Interviewer: The target is a gamma-glutamylcyclotransferase AIG2-like domain-containing protein from Bacteroidota: MADYLFVYGTLRKNYDLKLKNKVAAHVQYVGQGKVGASLYDIGRYPGAIRDSKGTEVIGDLFLLTDPERVLKVLDKYEGLSGPEDKTAEFVRKKTNVRLRTGETKKAWIYWYNFDPSGKVKIRHKDYLNYLKNKTI

The starting antibody Fv, with heavy (HC) and light (LC) chains each numbered sequentially, is: VH: DVQLQESGPSLVKPSQTLSLTCSVTGDVFLAAFWSWIRKFPGNRLEYMGYVDFLGRTAYNPSLKSRISITRDTSKNQYYLDLNSVTTEDTATYYCANLRLQYWGQGTLVTVSA VL: DIVLTQSPATLSVTPGNSVSLSCRASQSVGQYLHWYQQKSHESPRLLIKYASRRASGIPSRFRGRGRGTRFRLSINSVETEDFGMYFCQQREYYPDTFGGGTKLEIK

A model of the two together, with the target as the first chain:
């Protein structure tokens, strides 16, 4: 059973997502896409909050050929105790992703679930571009 | 699950460089930050620094001039170098992930003449 | 750096009784306060994240409370496997810092 995953942060294309791990064989890059969201700098990683007012965040879409296996690992990495965990720092839900081709895919995304007050709002649509100018 | 293992010498002489390797295996997406932490005799823990998914580093200011954290992503290995050690650097050294939920077993490094 | 002060340094308890451990931060860390258990010759084990959320697999007898500068870890009905060191840790302000620990030992 196939499913889609949209990533906007540390799991983007060209970074460790495709490195040597047991689930990499079940993850295929589809392309770059956008979601309606506002992006925040949590300090060491970004957090996206759904935003229906035209603000967009750029990320990468992956096809999951074994979604149960991959999402189990990712949920643990993101600190969820399961897909129904609504109290974690991130929550996993589906959203519409618009690809560069104009096609729309429904994909899993990890939404930031804490109050972003006091966090830096990222004005760039692309977290990786934001990081080029970020001072550690 | 994720397995982390520290390796390197258990004895280092004062003024030398302490060099350790963290090897990461398992079934976790590892585009995250990797951290080094040490525990001194007497149970004091100190966060030393991290390397992020772009290879950028941040170091505890107390160690800034002496510490270097590097990586080889093709090997899933992360390295700690601590220069000019003294006996006060005797500690158990751990590597860990960003949220400090996965820790290596730790390796005791004794700095002694 | 944020100083985390843990008290008491040592807590002696008979199994079956309940205990409470304190951690105080030198300035507010919001809810970014975490608790670890470390037994002899083991690596630290994450117990409580974000002040009050139990990590996966942690028994319900462990409960965390607090926000800002004052935090507590409670253990209801201490079991023999619970003896060891307990550390609080903050990640709101870099560098991360740890408390000095509380040793939980059998009375």
């Amino acid at each position: 059973m196939a499913d889609y995953l949209f990533v906007y942060g540390t799991l983007r294309k060209n970074y460790d997502l495709k490195l040597k791990n047991k689930v990499a064989a079940h993850v295929q890059y589809v392309g770059q896409g956008k979601v309606g969201a506002s992006l925040y700098d949590i300090g060491r990683y970004p957090g996206a909050i759904r935003d229906s007012k035209g603000t967009e965040v750029i990320g990468d879409l992956f096809l999951l050929t074994d979604p149960e296996r991959v999402l189990k690992v990712l949920d643990k990495y993101e600190g969820l105790s399961g897909p129904e965990d609504k109290t974690a720092e991130f929550v996993r839900k589906k959203t519409n992703v618009r690809l560069r081709t104009g096609e729309t895919k429904k994909a899993w995304i990890y939404w930031y679930n804490f109050d972003p007050s006091g966090k830096v709002k990222i004005r760039h649509k692309d977290y990786l571009n934001y990081l080029k100018n970020k001072t550690i | 699950d994720v397995q982390l293992q520290e390796s390197g010498p258990s004895l280092v002489k004062p003024s030398q460089t302490l060099s350790l390797t963290c090897s990461v295996t398992g079934d976790v997406f590892l585009a995250a930050f990797w951290s080094w932490i040490r525990k001194f005799p007497g149970n004091r823990l100190e966060y030393m620094g991290y390397v992020d998914f772009l290879g950028r580093t941040a170091y505890n200011p107390s160690l800034k001039s002496r510490i270097s954290i590097t990586r080889d992503t093709s090997k899933n290995q992360y390295y700690l170098d601590l220069n000019s050690v003294t006996t006060e650097d005797t500690a158990t050294y751990y590597c860990a992930n960003l949220r400090l939920q996965y820790w290596g077993q730790g390796t005791l490094v004794t700095v002694s003449a | 750096d944020i100083v985390l002060t843990q008290s008491p340094a040592t807590l002696s308890v008979t199994p079956g009784n309940s205990v409470s451990l304190s951690c105080r931060a030198s300035q507010s860390v919001g809810q970014y306060l975490h608790w670890y258990q470390q037994k002899s010759h083991e690596s630290p084990r994450l117990l409580i994240k974000y002040a009050s959320r139990r990590a996966s697999g942690i028994p319900s007898r462990f409960r965390g409370r607090g926000r800002g500068t004052r935090f507590r870890l409670s253990i209801n009905s201490v079991e023999t496997e619970d003896f060891g060191m307990y550390f609080c840790q903050q990640r709101e302000y870099y560098p991360d810092t740890f408390g000095g620990g509380t040793k939980l030992e059998i009375k």

Designer: Every structure and binding effect here is computed rather than measured.

Interviewer: What do HC A31G and LC R91Q do?

Designer: The variant outperforms the start in silico and becomes the parent sequence. In CDR-H1, HC Ala31 rests against target Leu11, whereas Gly31 hydrogen bonds through its backbone to target Asp16. In CDR-L3, LC Arg91 has no stable partner, and Gln91 only grazes target Arg44. Glycine may let the loop settle closer, and removing a positive charge near Arg44 may also help, but the effects can't be separated.

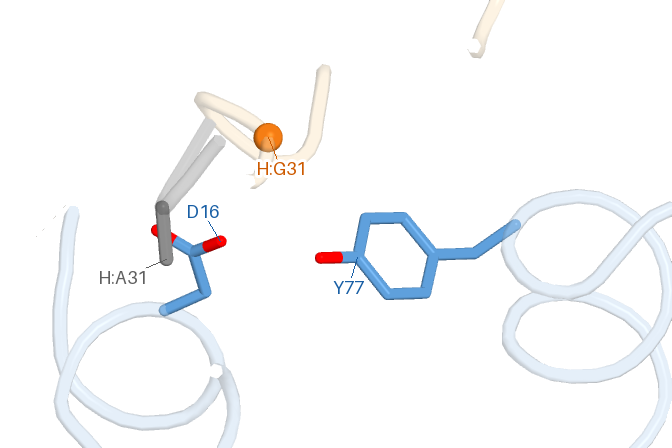
HC A31G near target Asp16 and Tyr77, with the old binder overlaid on the new pose, the old side chain gray, the new orange and target residues blue. The close-ups each come from a single predicted structure, whose polar contacts are dashed; the discussion ignores those that don't recur across predictions.

Interviewer: What about HC L100P with LC R53N?

Designer: The modelled interface improves, and both substitutions carry forward. HC Pro100 keeps leucine's contact with target Tyr77, perhaps while stiffening CDR-H3. In CDR-L2, LC Arg53 reaches target Gly79, Asp85, Thr87 and Ala88, while the shorter Asn53 bonds only to the Thr87 backbone. A salt bridge goes, but LC Lys49 takes over the bond to the target Gly79 backbone, which may partly compensate.

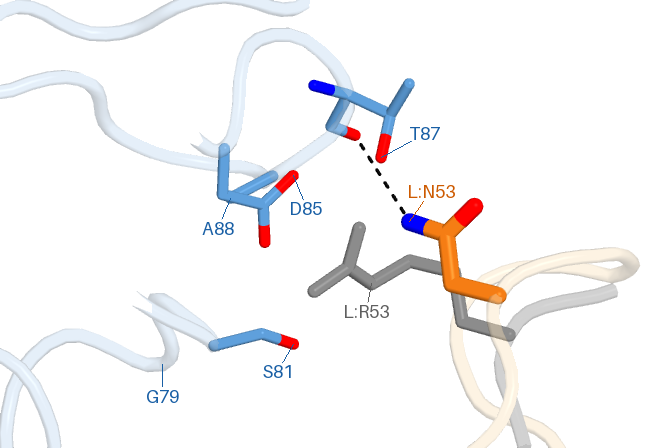
LC R53N beside target Gly79, Asp85, Thr87 and Ala88.

Interviewer: And HC D27S with HC F33D, both in CDR-H1?

Designer: The predicted effect is negative, so the parent sequence stays. HC Ser27 keeps target Asn21 but loses aspartate's contacts with Lys22. HC Asp33 lies against target Arg44, as phenylalanine does, and adds a salt bridge, while HC Arg99 loses its bridge to target Glu89. The new charge pair apparently doesn't cover the losses.

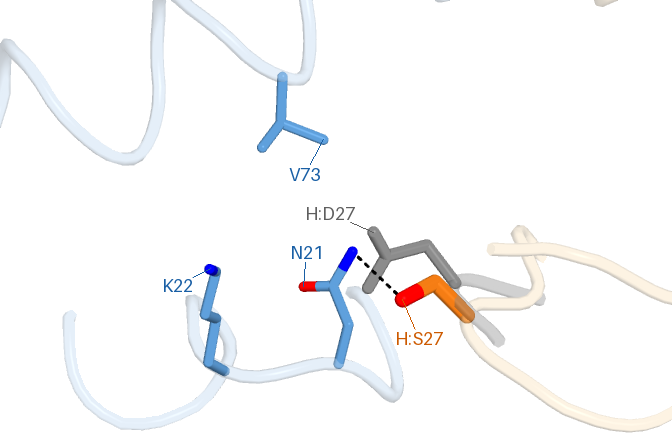
HC D27S with target Asn21, Lys22 and Val73.

Interviewer: How do HC D52L and LC E92D fare?

Designer: They underperform badly in silico. LC Asp92 preserves glutamate's salt bridge to target Lys119, and neither residue at HC 52, in CDR-H2, has a stable target partner, so direct contacts don't explain it. CDR-H1 loses contacts with target Asp16, Asn21 and Lys22, suggesting an indirect effect on loop shape.

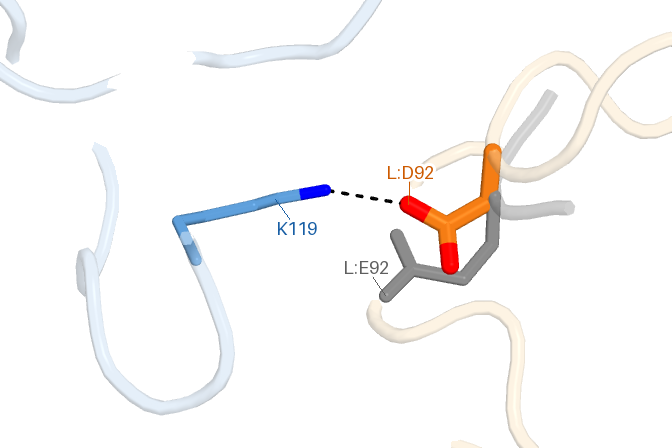
LC E92D next to target Lys119.

Interviewer: What happens with HC V28S and HC F33I?

Designer: The modelled interaction gets stronger, making this the parent sequence. HC Phe33 touches only target Arg44, while Ile33 also meets Tyr45, so a branched hydrophobic side chain may fit better. HC Ser28 gives up valine's backbone bond to target Asn21 and only brushes that residue and Asp16, while HC Leu30 gains contact with Asp16. Either substitution could be responsible.

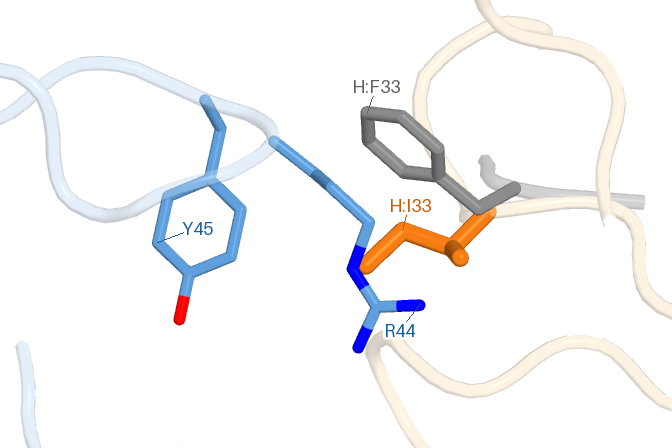
HC F33I beside target Arg44 and Tyr45.

Interviewer: What about HC G31W with HC R99F?

Designer: The modelled interface deteriorates sharply. In the parent sequence, the HC Gly31 backbone now bonds to target Tyr77. HC Arg99, in CDR-H3, hydrogen bonds to target Thr10 and Tyr77, lies against Tyr45 and pairs with Glu78. The variant can't be placed reliably, so its contacts are unknown, but phenylalanine cannot supply that polar network and tryptophan may crowd the loop.

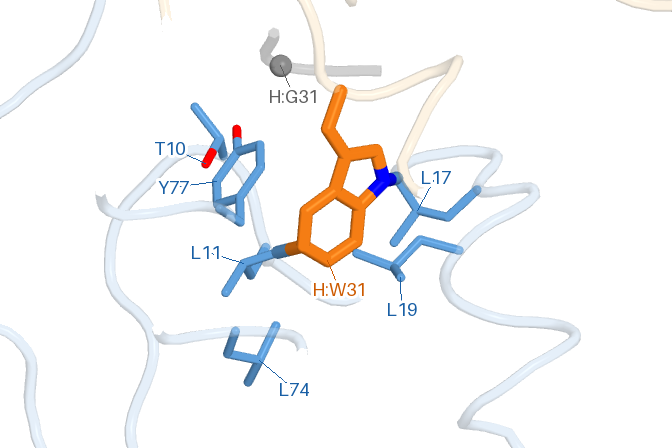
HC G31W with target Thr10, Leu11, Leu74 and Tyr77.

Interviewer: And HC G31R with LC Y50L?

Designer: The predicted effect is strongly negative, and the binding orientation is uncertain. LC Tyr50, in CDR-L2, hydrogen bonds to target Glu89 and leans on Phe114. Leucine has neither the hydroxyl nor the ring, and arginine may be too large for the place HC Gly31 occupies beside target Tyr77.

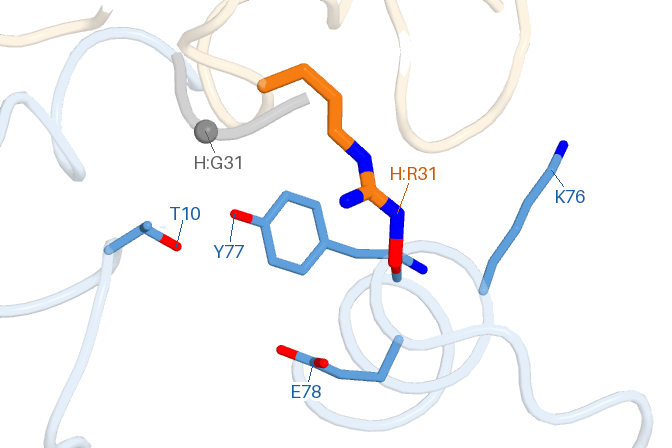
HC G31R with target Thr10, Lys76, Tyr77 and Glu78.

Interviewer: What comes of HC F29S and LC Q31R?

Designer: The modelled interaction gets weaker. HC Phe29 nestles among target Leu11, Asp16, Val73, Leu74 and Tyr77, a mostly hydrophobic patch, while Ser29 merely skims Leu19 and Lys20. In CDR-L1, LC Arg31 retains glutamine's contact with target Phe114, so the missing ring is the likelier cause.

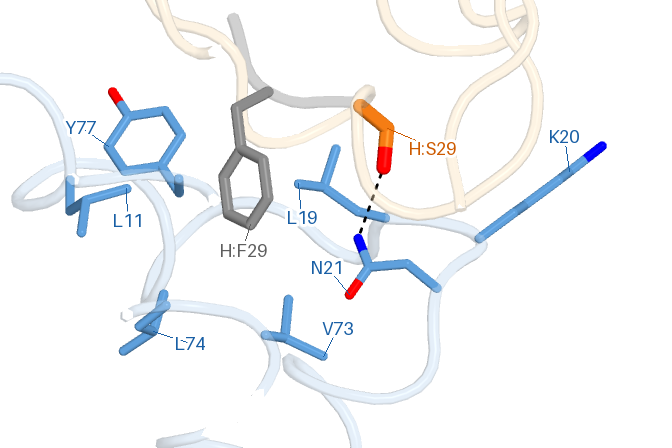
HC F29S with target Leu11, Leu19, Lys20, Val73, Leu74 and Tyr77.

Interviewer: How about HC A32E with LC Q31N?

Designer: This variant underperforms by a wide margin in silico. HC Glu32 meets target Tyr77 more fully than alanine does, and LC Asn31 still touches target Phe114. Elsewhere, HC Asp27, Phe29 and Tyr47 lose contacts with target Val73, Asp16 and Arg44, respectively. Accommodating a larger, charged side chain in CDR-H1 may disturb the fit.

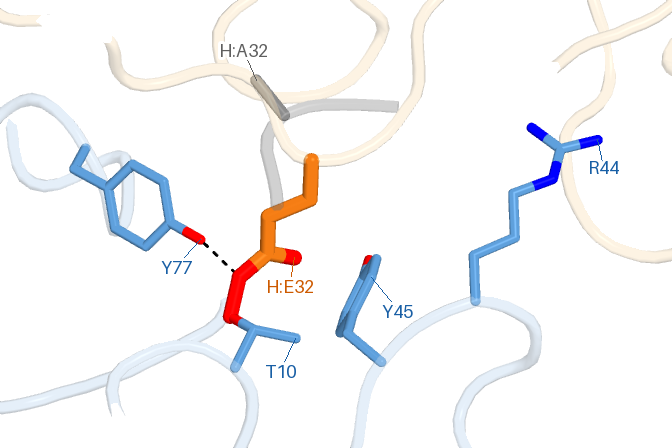
HC A32E among target Thr10, Arg44, Tyr45 and Tyr77.

Interviewer: What if HC S28V and HC P100L restore two starting residues?

Designer: The modelled interface deteriorates markedly. HC Val28 replaces serine's glancing contacts with a backbone bond to target Lys20, and HC Leu100 touches target Tyr77 as proline does. However, HC Phe29 loses its contact with target Asp16, and HC Leu30 its backbone bond there. Serine or proline may matter through loop shape, though the contacts don't settle it.

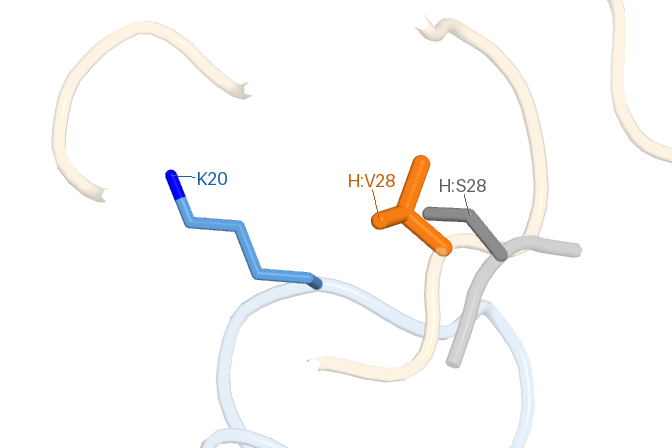
HC S28V next to target Lys20.

Interviewer: What do HC L30R and LC Q91E do?

Designer: The modelled interaction gets much weaker, with no dependable placement of the antibody. HC Leu30 sits against target Tyr15, Asp16 and Leu19, a partly hydrophobic surface that may not suit arginine. LC Gln91 only grazes target Arg44, and there is no telling whether glutamate would pair with it.

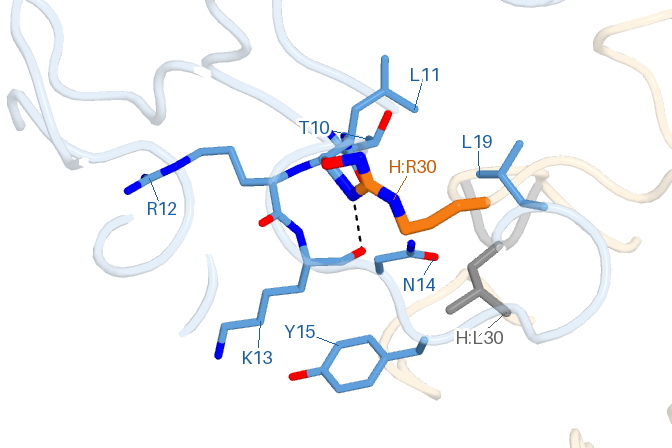
HC L30R with target Leu11, Arg12, Tyr15 and Leu19.

Interviewer: And HC I33V with HC R99N?

Designer: The predicted effect is negative and large. HC Val33 keeps target Arg44 but loses isoleucine's contact with Tyr45. HC Asn99 holds none of arginine's target partners, Thr10, Tyr45, Tyr77 and Glu78, probably because it lacks both reach and charge. That looks like the greater loss, although neither substitution is isolated.

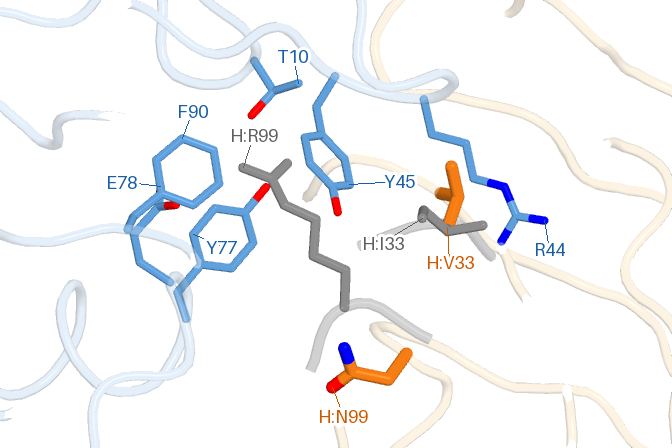
HC R99N and I33V with target Thr10, Arg44, Tyr45, Tyr77 and Glu78.

Interviewer: How do HC G31E and HC F53I compare with the parent sequence?

Designer: They greatly underperform in silico, and the antibody shifts on the target. In CDR-H2, HC Phe53 spans target Thr10, Tyr15, Tyr127, Leu128 and Leu131, whereas Ile53 meets only Thr10 and Leu17, suggesting that this patch suits a broad ring. HC Glu31 loses glycine's backbone bond to target Tyr77 and scarcely reaches it.

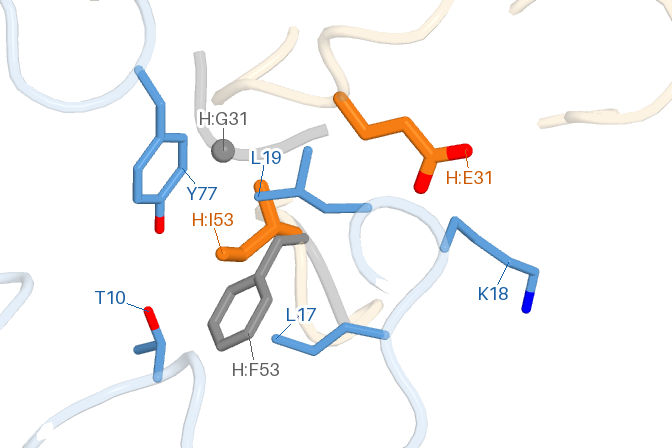
HC F53I and G31E near target Thr10, Leu17 and Tyr77, with the old binder overlaid on the new pose.

Interviewer: What about LC Q91Y with LC E92R?

Designer: The modelled interface deteriorates severely. LC Gln91's light touch on target Arg44 goes, as does LC Glu92's salt bridge to target Lys119. Both new residues bond to Lys119 through their backbones, and Arg92 also reaches the target Ser117 backbone. These bonds seem not to offset a charge reversal beside lysine and lost contacts with target Lys22, Val73 and Phe114.

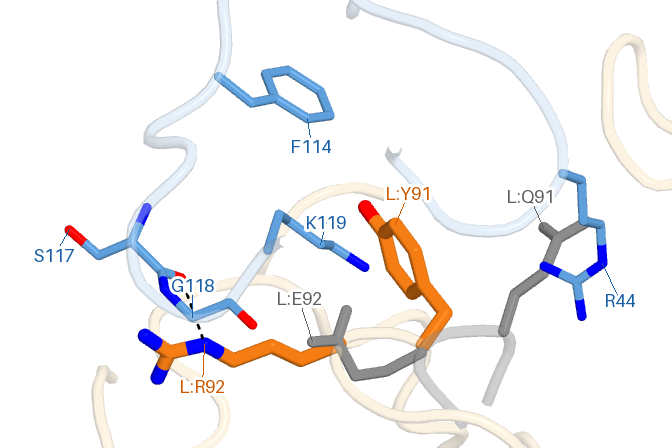
LC E92R and Q91Y with target Arg44, Phe114, Ser117 and Lys119.

Interviewer: Which design is best overall?

Designer: The one carrying HC V28S, A31G, F33I and L100P with LC R53N and R91Q. It far outperforms the start in silico, and its interface is confidently predicted. Its sequence is: VH: DVQLQESGPSLVKPSQTLSLTCSVTGDSFLGAIWSWIRKFPGNRLEYMGYVDFLGRTAYNPSLKSRISITRDTSKNQYYLDLNSVTTEDTATYYCANLRPQYWGQGTLVTVSA VL: DIVLTQSPATLSVTPGNSVSLSCRASQSVGQYLHWYQQKSHESPRLLIKYASNRASGIPSRFRGRGRGTRFRLSINSVETEDFGMYFCQQQEYYPDTFGGGTKLEIK

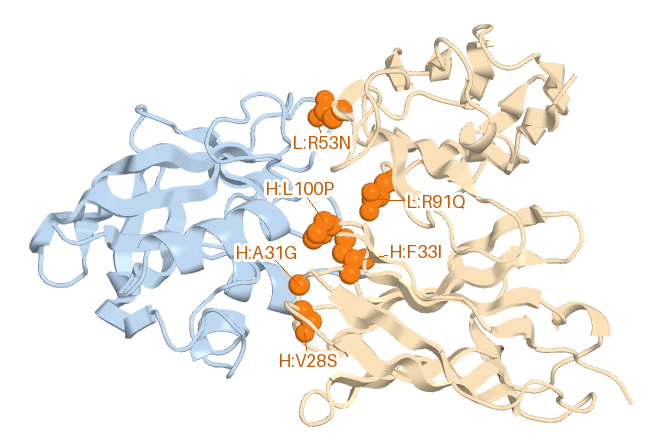
The whole final complex, with the target pale blue, the binder pale orange and side chains that differ from the start as orange spheres.

Interviewer: So what does this target want from a binder?

Designer: Substitutions come in pairs here, so individual preferences are inferences. The predictions favor aromatic rings at HC 29 and 53 for the hydrophobic patches around target Leu74 and Leu128, leucine at HC 30, and isoleucine at HC 33 against target Arg44 and Tyr45. They favor arginine at HC 99 for the polar network around target Glu78, acids at LC 92 and 96 facing target Lys119 and Arg44, and tyrosines at LC 32 and 50 by target Glu89 and Phe114. HC Ser28, Gly31 and Pro100 may shape the loops, and the best design has neutral amides at LC 53 and 91.

The predictions disfavor bulk or charge at HC 30 through 32, shrinking the main anchors, and a positive charge facing target Lys119. An extra hydrogen bond or salt bridge is not expected to guarantee a gain when established contacts are lost.